The target is a cupin domain-containing protein from Prevotellaceae: MAYVIKDLQKIVPVPTTHQIGLKQVLLANDETASAVTQIAKTQLLSGEVVEDHVHLTMDEHYLCFSGEGTLWVDGSEIPFTKDTYVLVKAGSKHHLEAISDISFLTIGIAID

The starting antibody Fv, numbered sequentially along each chain, is: VH: EVQLVESGGGLIQPGGSLRLSCAASGLLVSKYPMSWVRQAPGKGLEWVSVILILGSTHYADSVKGRFTISRDNSKNTLYLQMNSLRAEDTAVYYCARHDEDGSSWGQGTLVTVSS VL: DIQMTQSPSSLSASVGDRVTITCQASQDILEFLNWYQQKPGKAPKLLIYDASKLQTGVPSRFSGSGSGTDFTFTISSLQPEDIATYYCQQVYKYPWTFGQGTRLEIK

Predicted complex (target, then binder):
Amino acid sequence: MAYVIKDLQKIVPVPTTHQIGLKQVLLANDETASAVTQIAKTQLLSGEVVEDHVHLTMDEHYLCFSGEGTLWVDGSEIPFTKDTYVLVKAGSKHHLEAISDISFLTIGIAID
Amino acid sequence: EVQLVESGGGLIQPGGSLRLSCAASGLLVSKYPMSWVRQAPGKGLEWVSVILILGSTHYADSVKGRFTISRDNSKNTLYLQMNSLRAEDTAVYYCARHDEDGSSWGQGTLVTVSS
Amino acid sequence: DIQMTQSPSSLSASVGDRVTITCQASQDILEFLNWYQQKPGKAPKLLIYDASKLQTGVPSRFSGSGSGTDFTFTISSLQPEDIATYYCQQVYKYPWTFGQGTRLEIK
């Protein structure tokens, strides 16, 4: 097929790999020949925290759709609110704290 | 579900060449770092080479300039071209995937370099 | 290159014993260390990744700890099927070097 179509309303939210929050996977690693590892809509409830982690071989892109949170990258505090885009480069330790219920796009892209 | 099957090993004289193949099923070789690891008889494991998702390659110093890792994504197959073989290259050669959420290894193919 | 020094090179223990193997890196590798089990005639099997995370399907008697340069692998209660050689490997910088291995035997 020349394209992939997904309808978020038909995707059952599942736990994230961090076991905190829920995600709806729009594009899985094996659904593309590109360096994209995943595209997902992710949701956290107020007060939830995704623990610190590092990816040596992947950049992570975040775009906030709604709500408020704080993204911590190598100890720097970044307000993460509607329409905020953040690129977390491979090798950076990061975590996310939800101030309110928050939803956002996540994109993983492999690097060498 | 994941299988890696090596082939192409055998007996070769010093200075000769061989190409090893690793046929993959249950995973795409293009979506993971893929490596060759060898083990000389009675010895420990030695990392040989890796090809990364975007095609970058790295080699152990002992094989640099003589061995070339490559892949054919349409055949879902990893290769190791081995040139200028030496007696110390005698080993079982494993194809392996190294990543955060799993490890897949083939059963190996024996390369013997002897006069 | 990062050198990985594994200790001991071999050991014998009884079923039910606690077994500890150490691995020391010549420079900081953060938490990017794997532990493998290799039974005779078989390919290596990943047990622990990121120093302390248990691979899916691996029994909970296996564990790992450490960061930086000093790492420990533990079998809490040795079973007969744990006879194998164990290897650490750093995956922080190329080349992805292995330790020399630890041969584990049952008394």
């Amino acid at each position: 097929m020349a394209y992939v179509i997904k309808d978020l309303q038909k995707i059952v939210p599942v736990p994230t790999t961090h076991q905190i929050g829920l995600k709806q996977v729009l594009l899985a690693n094996d659904e593309t020949a590109s360096a994209v590892t995943q595209i997902a809509k992710t949701q956290l409830l107020s007060g939830e925290v995704v623990e610190d982690h590092v990816h040596l071989t992947m950049d992570e892109h975040y775009l906030c759709f709604s709500g408020e949170g704080t993204l911590w990258v190598d100890g720097s505090e970044i307000p993460f609110t509607k329409d905020t885009y953040v690129l977390v480069k491979a090798g950076s330790k990061h975590h996310l704290e939800a101030i309110s219920d928050i939803s956002f796009l996540t994109i993983g892209i492999a690097i060498d | 579900e994941v299988q890696l099957v090596e082939s192409g090993g055998g007996l070769i004289q010093p200075g000769g060449s061989l190409r090893l193949s690793c046929a993959a099923s249950g995973l795409l070789v293009s979506k993971y770092p893929m490596s060759w690891v060898r083990q000389a008889p009675g010895k420990g494991l030695e990392w040989v080479s890796v090809i990364l998702i975007l095609g970058s390659t790295h080699y152990a110093d002992s094989v640099k300039g003589r061995f070339t890792i490559s892949r054919d994504n349409s055949k879902n197959t990893l290769y190791l071209q081995m040139n200028s073989l030496r007696a110390e290259d005698t080993a079982v050669y494993y194809c392996a995937r190294h990543d955060e959420d799993g490890s897949s290894w083939g059963q190996g193919t024996l390369v013997t370099v002897s006069s | 290159d990062i050198q990985m020094t594994q200790s001991p090179s071999s050991l014998s223990a009884s079923v039910g014993d606690r077994v500890t193997i150490t691995c020391q890196a010549s420079q900081d590798i953060l938490e990017f260390l794997n532990w493998y089990q290799q039974k005779p005639g078989k390919a290596p099997k990943l047990l622990i990744y990121d120093a302390s995370k248990l691979q899916t399907g691996v029994p909970s008697r296996f564990s790992g700890s450490g960061s930086g340069t000093d790492f420990t692998f533990t079998i809490s209660s040795l079973q007969p099927e744990d006879i194998a050689t164990y290897y650490c490997q750093q995956v922080y910088k190329y080349p992805w070097t292995f330790g020399q291995g630890t041969r584990l035997e049952i008394k």

All structures and binding effects described here come from prediction rather than experiment.

The first variant swaps heavy lysine 31 to phenylalanine and heavy serine 56 to asparagine. Lys31 hydrogen-bonds to target Asn29 and the backbone of Asn29, Thr32, Ser34 and Val36, while Ser56 hydrogen-bonds to target Asp112. Together the swaps render the binder far less sticky in the prediction. No reliable pose emerges, perhaps because two polar anchors are disturbed at once. The starting design remains the template for further swaps.

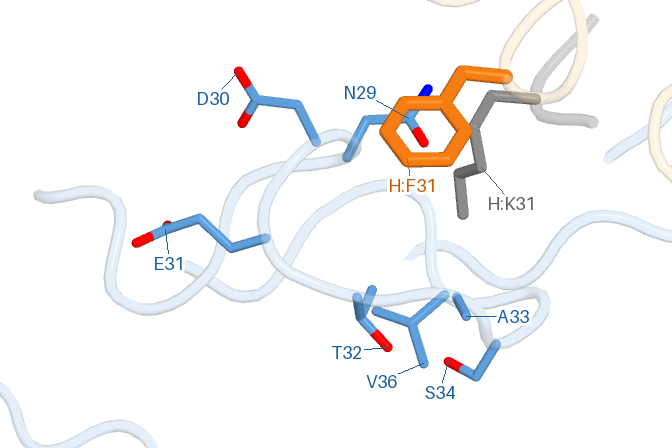
Heavy lysine 31 to phenylalanine near target Asn29, Thr32, Ser34 and Val36, with the old side chain gray, the new one orange and target residues blue. Throughout, dashed lines are the polar contacts of just the one model drawn; the discussion ignores those that don't recur across predictions.

Next come heavy isoleucine 53 to arginine and light glutamate 31 to methionine. Ile53 rests against target Ala110 and bonds to Asp112 through its backbone; Glu31 has no lasting contact. With both engineered in, the target is expected to find a tighter partner. Arg53 keeps Ala110 and hydrogen-bonds to target Thr57, while Met31 meets target Val54. Either new contact could help, and both swaps enter the template.

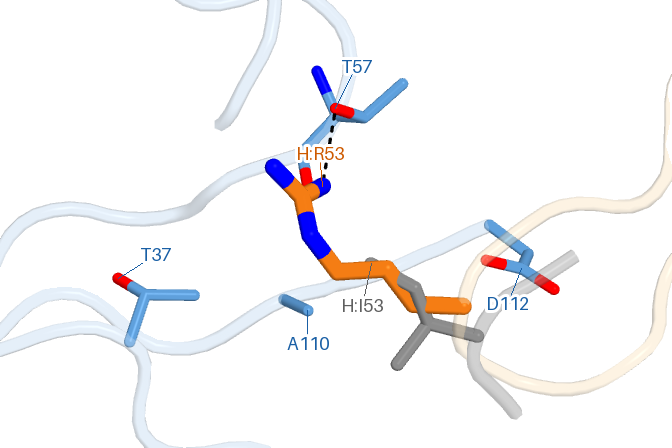
Heavy isoleucine 53 to arginine near target Thr57, Ala110 and Asp112.

Heavy leucine 54 to tryptophan is paired with heavy serine 56 to aspartate. Both old residues hydrogen-bond to target Asp112, Leu54 through its backbone, and Leu54 also lies against target Ile111. The pair yields a far looser predicted binder, with no dependable pose. Tryptophan may be too bulky, and aspartate may repel Asp112.

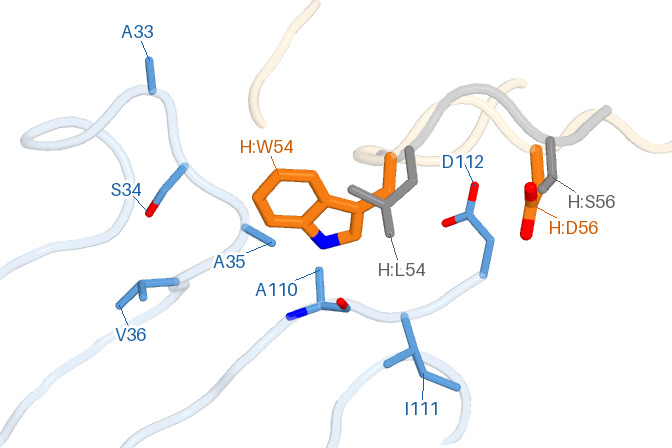
Heavy leucine 54 to tryptophan and serine 56 to aspartate, overlaid on the earlier pose near target Ile111 and Asp112.

Heavy leucine 52 to arginine replaces a side chain that leans on target Asp112. The swap reduces predicted affinity. Arg52 gains a salt bridge to Asp112 and a hydrogen bond to the target's Ile111 backbone. However, heavy Lys31 loses bonds to target Asn29, Ser34 and Val36, and heavy Arg53 takes over those partners. That rearrangement may cost more than the salt bridge earns.

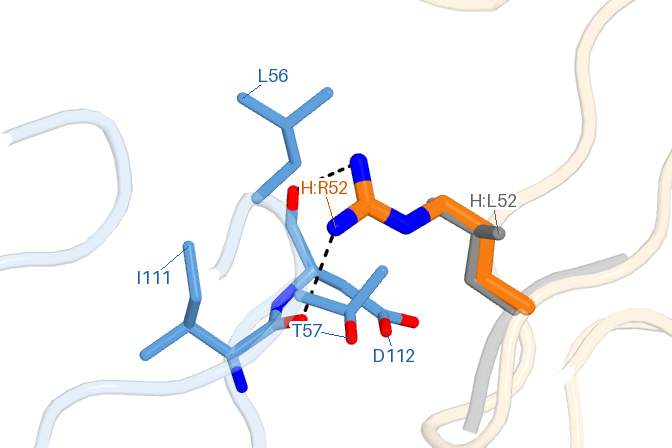
Heavy leucine 52 to arginine near target Ile111 and Asp112.

Another variant combines heavy leucine 54 to threonine with light lysine 53 to threonine. Leu54 covers target Ile111 and Asp112, whereas Lys53 only grazes target His18. Once these swaps are made, the modelled interaction is severely undermined. The binder's placement becomes uncertain. Shortening Leu54 is the likelier cause, given its closer contact, but the swaps are not tested separately.

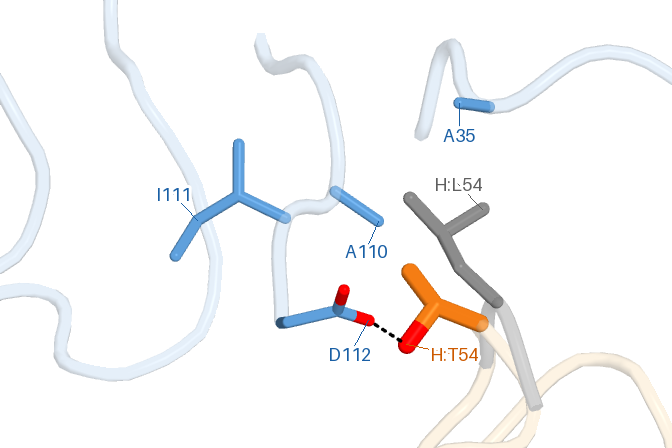
Heavy leucine 54 to threonine near target Ile111 and Asp112.

Heavy leucine 52 to glutamine and heavy arginine 53 to leucine alter neighbors that touch target Asp112, and target Thr57 and Ala110, respectively. They render the binder much less sticky in the model. Gln52 still meets Asp112, but Leu53 only brushes Ala110 and Asp112. The Thr57 bond disappears along with several of heavy Lys31's bonds, and both losses probably matter.

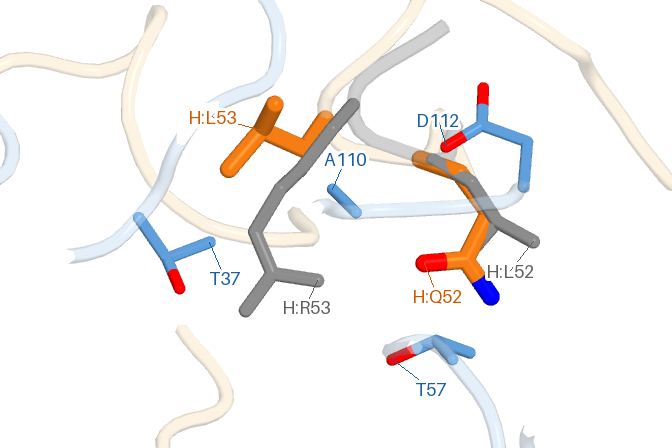
Heavy arginine 53 to leucine and leucine 52 to glutamine near target Thr57, Ala110 and Asp112.

Heavy leucine 28 to asparagine accompanies heavy glutamate 100 to leucine. Leu28 skims target Asp30, while Glu100 hydrogen-bonds to target His55 and contacts Met58. The target is predicted to find this variant a looser partner. Asn28 stays marginal, and Leu100 touches His55 but cannot hydrogen-bond through its side chain. Heavy Arg53 again takes over partners of heavy Lys31, so the cost may be partly indirect.

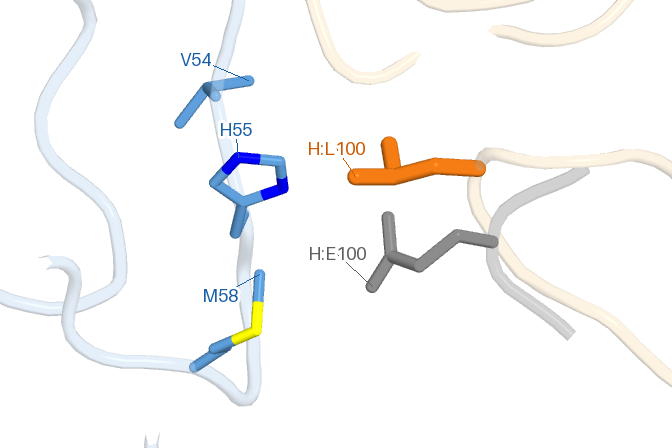
Heavy glutamate 100 to leucine near target His55 and Met58.

Heavy arginine 53 to tryptophan comes with light leucine 30 to proline. Arg53 holds target Thr57 and Ala110; Leu30 makes no steady contact. The swaps yield a much looser computed binder. Trp53 keeps both partners and adds target Thr37, Met58 and Asp112, while Pro30 stays clear. Yet heavy Lys31 loses its bonds to the target backbone at Asn29, Ser34 and Val36. The large ring may disturb that anchor, or proline may reshape its own loop.

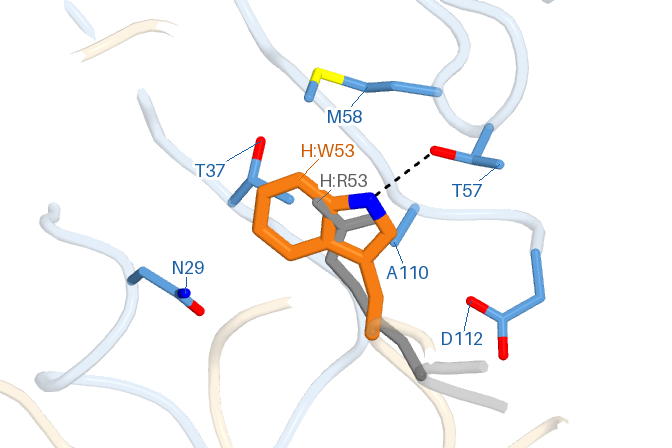
Heavy arginine 53 to tryptophan near target Thr37, Thr57, Met58 and Ala110.

Heavy serine 56 to tryptophan changes a residue that bonds to target Asp112 through both backbone and side chain. This swap sharply reduces predicted affinity and leaves no trustworthy pose. Because it acts alone, it suggests that this spot needs a small hydrogen-bond donor, which also fits the asparagine and aspartate variants.

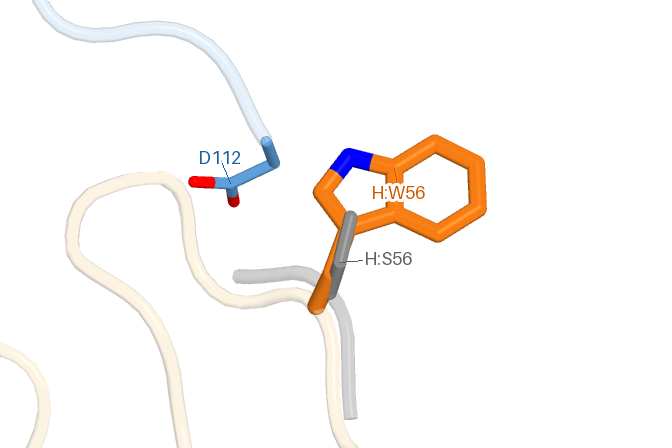
Heavy serine 56 to tryptophan beside target Asp112.

Heavy glutamate 100 to asparagine is joined by light lysine 53 to histidine. Glu100 engages target His55 and Met58, and Lys53 lies just within reach of target His18. With these swaps made, the computed interaction is undermined. Asn100 bonds instead to the target's Val54 backbone, and His53 to its Asp52 backbone, while heavy Lys31 again loses bonds. As with leucine at heavy 100, giving up the His55 hydrogen bond may contribute.

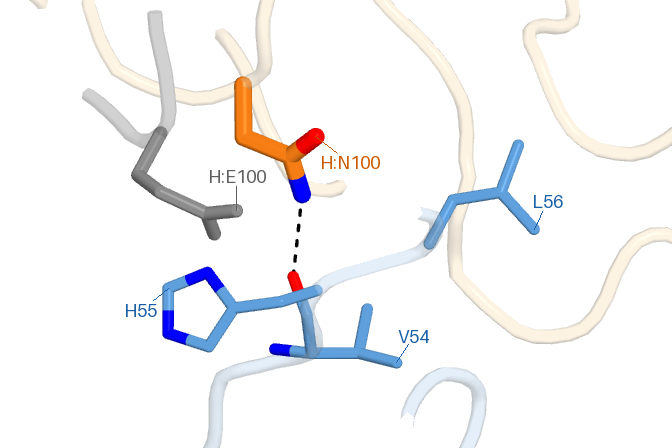
Heavy glutamate 100 to asparagine near target Val54 and His55, with the old binder overlaid on the new pose.

Heavy tyrosine 32 to lysine and light tyrosine 92 to histidine replace a hydrogen bond to target Asp30 and a contact with target Leu56, respectively. They render the binder far less sticky by prediction. Lys32 only grazes target Asn29, His92 scarcely reaches Leu56, and heavy Lys31 sheds bonds. Both tyrosines plausibly help seat the binder, though their shares are unknown.

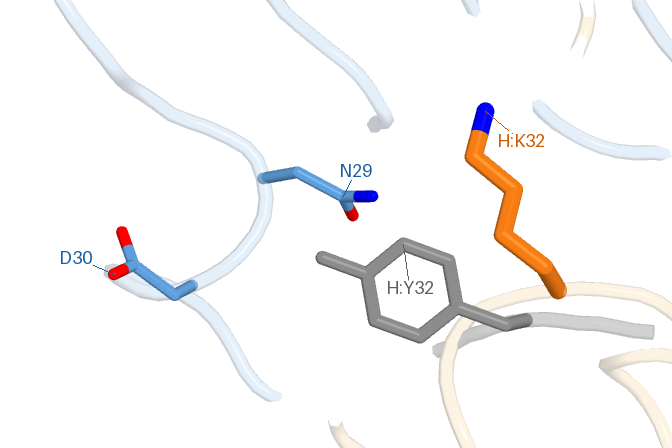
Heavy tyrosine 32 to lysine near target Asn29 and Asp30.

Heavy serine 30 to methionine changes a residue with no regular target contact. With it engineered in, the target is expected to find a tighter partner. Met30 settles against target Ala33, and heavy Glu100 gains contact with target His55. The long, flexible side chain seems to add nonpolar contact without displacing its neighbor Lys31. Met30 joins the template.

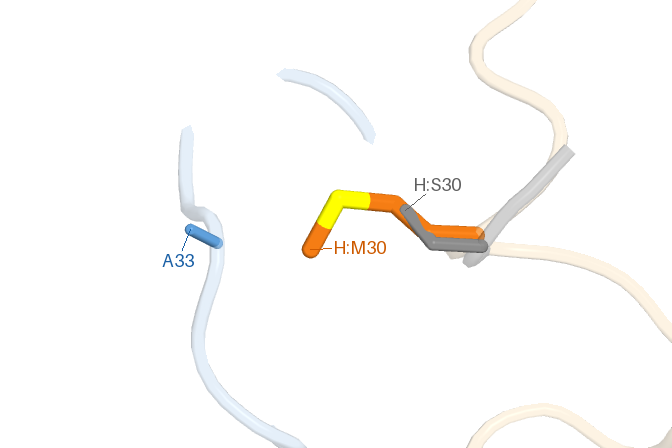
Heavy serine 30 to methionine beside target Ala33.

Heavy arginine 53 to isoleucine is combined with light phenylalanine 32 to valine. In this template Arg53 bonds to the side chain and backbone of target Thr57 and contacts Ala110 and Asp112; Phe32 covers target Val54 and Leu56. The pair yields a looser predicted binder. Ile53 loses the Thr57 bonds, although heavy Glu100 picks one up, and Val32 seems too short to cover its hydrophobic patch. Either could explain the decline.

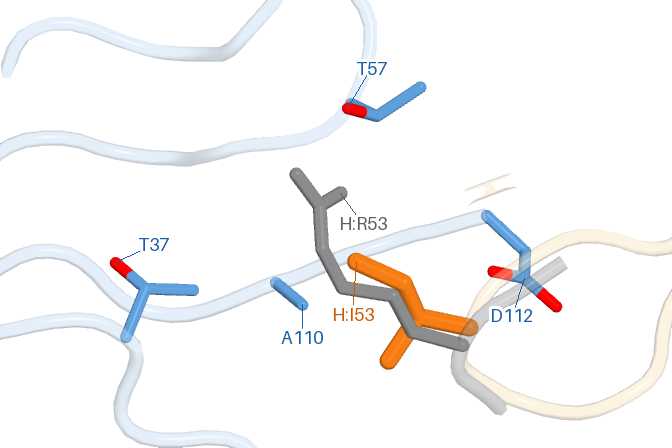
Heavy arginine 53 to isoleucine near target Thr57, Ala110 and Asp112.

Heavy lysine 31 to proline replaces the side chain that bonds to the target backbone at Asn29, Thr32, Ser34 and Val36. The swap greatly reduces predicted affinity. Pro31 touches target Asn29 and Asp30 but has no amine to donate those bonds. Heavy Arg53 takes up some of them and loses a bond to target Thr57, apparently a poor substitute for lysine.

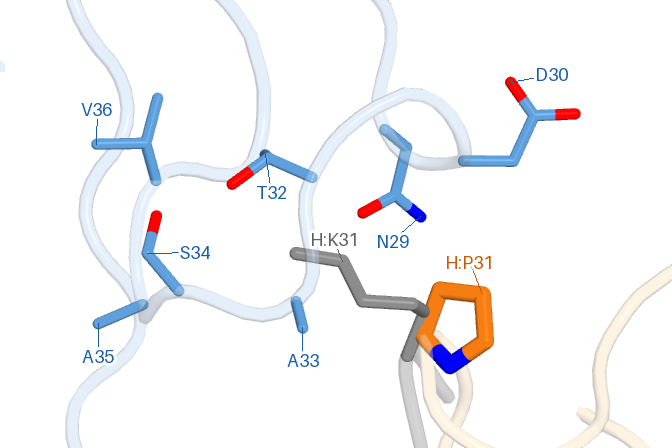
Heavy lysine 31 to proline near target Asn29, Asp30, Thr32, Ser34 and Val36.

Heavy arginine 53 to leucine is now tried alone, at the residue bridging target Thr57 and Ala110. Once it is made, the modelled interaction is weakened. Leu53 contacts target Ala35 and Ala110 and keeps the backbone bond to Asp112, but the Thr57 bonds vanish. Nonpolar contact apparently does not replace arginine's polar reach.

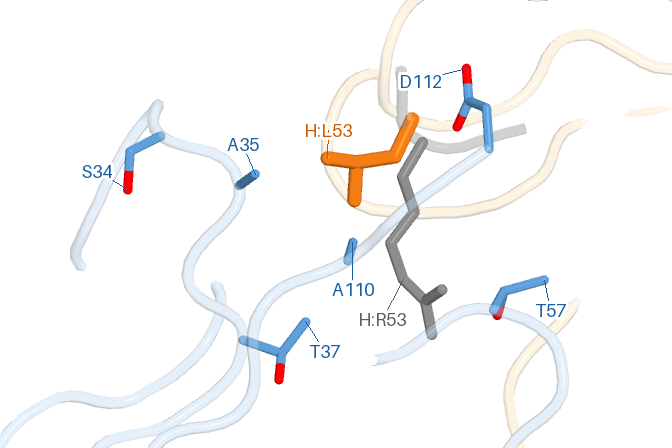
Heavy arginine 53 to leucine near target Ala35, Thr57 and Ala110.

Heavy proline 33 to leucine is paired with heavy leucine 52 to arginine. Pro33 has no stable contact, and Leu52 rests on target Asp112. The swaps render the binder stickier in the prediction. Leu33 meets target Thr57, Arg52 again forms its Asp112 salt bridge and Ile111 backbone bond, and this time heavy Lys31 keeps its network. Arg52 fared worse alone, so Leu33 or the previously added Met30 may help accommodate it. Both swaps are kept.

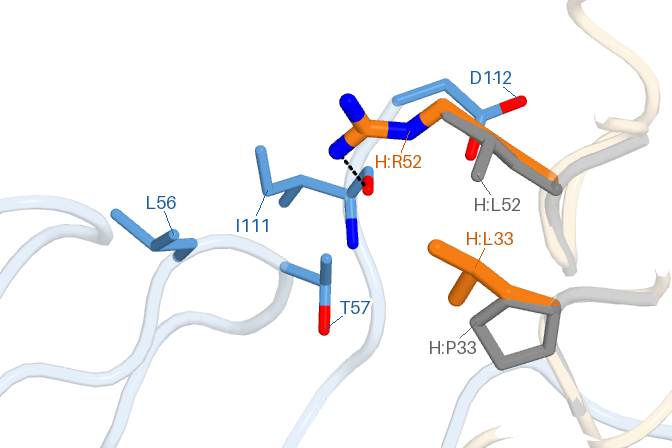
Heavy leucine 52 to arginine and proline 33 to leucine near target Thr57, Ile111 and Asp112.

The best design overall carries heavy Met30, Leu33, Arg52 and Arg53 plus light Met31. It is predicted to bind far better than the start, with a confidently modelled interface: VH: EVQLVESGGGLIQPGGSLRLSCAASGLLVMKYLMSWVRQAPGKGLEWVSVIRRLGSTHYADSVKGRFTISRDNSKNTLYLQMNSLRAEDTAVYYCARHDEDGSSWGQGTLVTVSS VL: DIQMTQSPSSLSASVGDRVTITCQASQDILMFLNWYQQKPGKAPKLLIYDASKLQTGVPSRFSGSGSGTDFTFTISSLQPEDIATYYCQQVYKYPWTFGQGTRLEIK

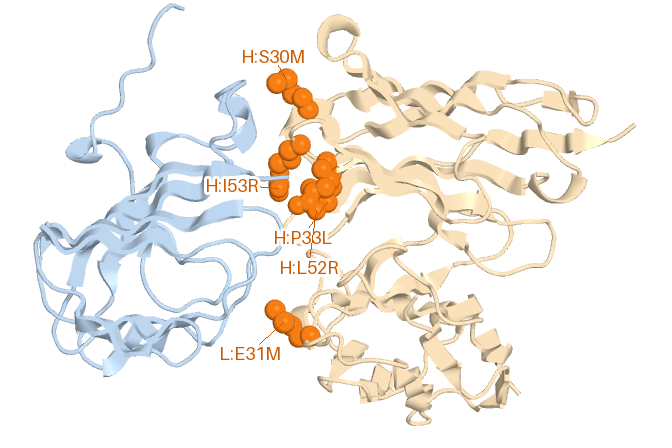
The final complex, target pale blue and binder pale orange, with side chains that differ from the start as orange spheres.

Against this target, the predictions favor two polar anchors. Heavy Lys31 donates hydrogen bonds to the target backbone from Asn29 to Val36. Heavy Leu54, Gly55 and Ser56 surround target Asp112 with backbone bonds, and position 56 does best as a small serine. Heavy 53 favors arginine, long and polar enough to reach target Thr57, while arginine at heavy 52 is favored only in the design that also has Leu33 and Met30.

Around these anchors, the predictions favor nonpolar contact from previously idle positions: heavy Met30 on target Ala33 and, with less certain credit, heavy Leu33 on target Thr57. Paired swaps also suggest keeping heavy Tyr32 at target Asp30, heavy Glu100 at target His55, and the aromatic light Phe32 and Tyr92 over target Leu56. They disfavor bulk at heavy 56, purely nonpolar side chains at heavy 53, and new contacts gained at the expense of heavy Lys31's hydrogen bonds.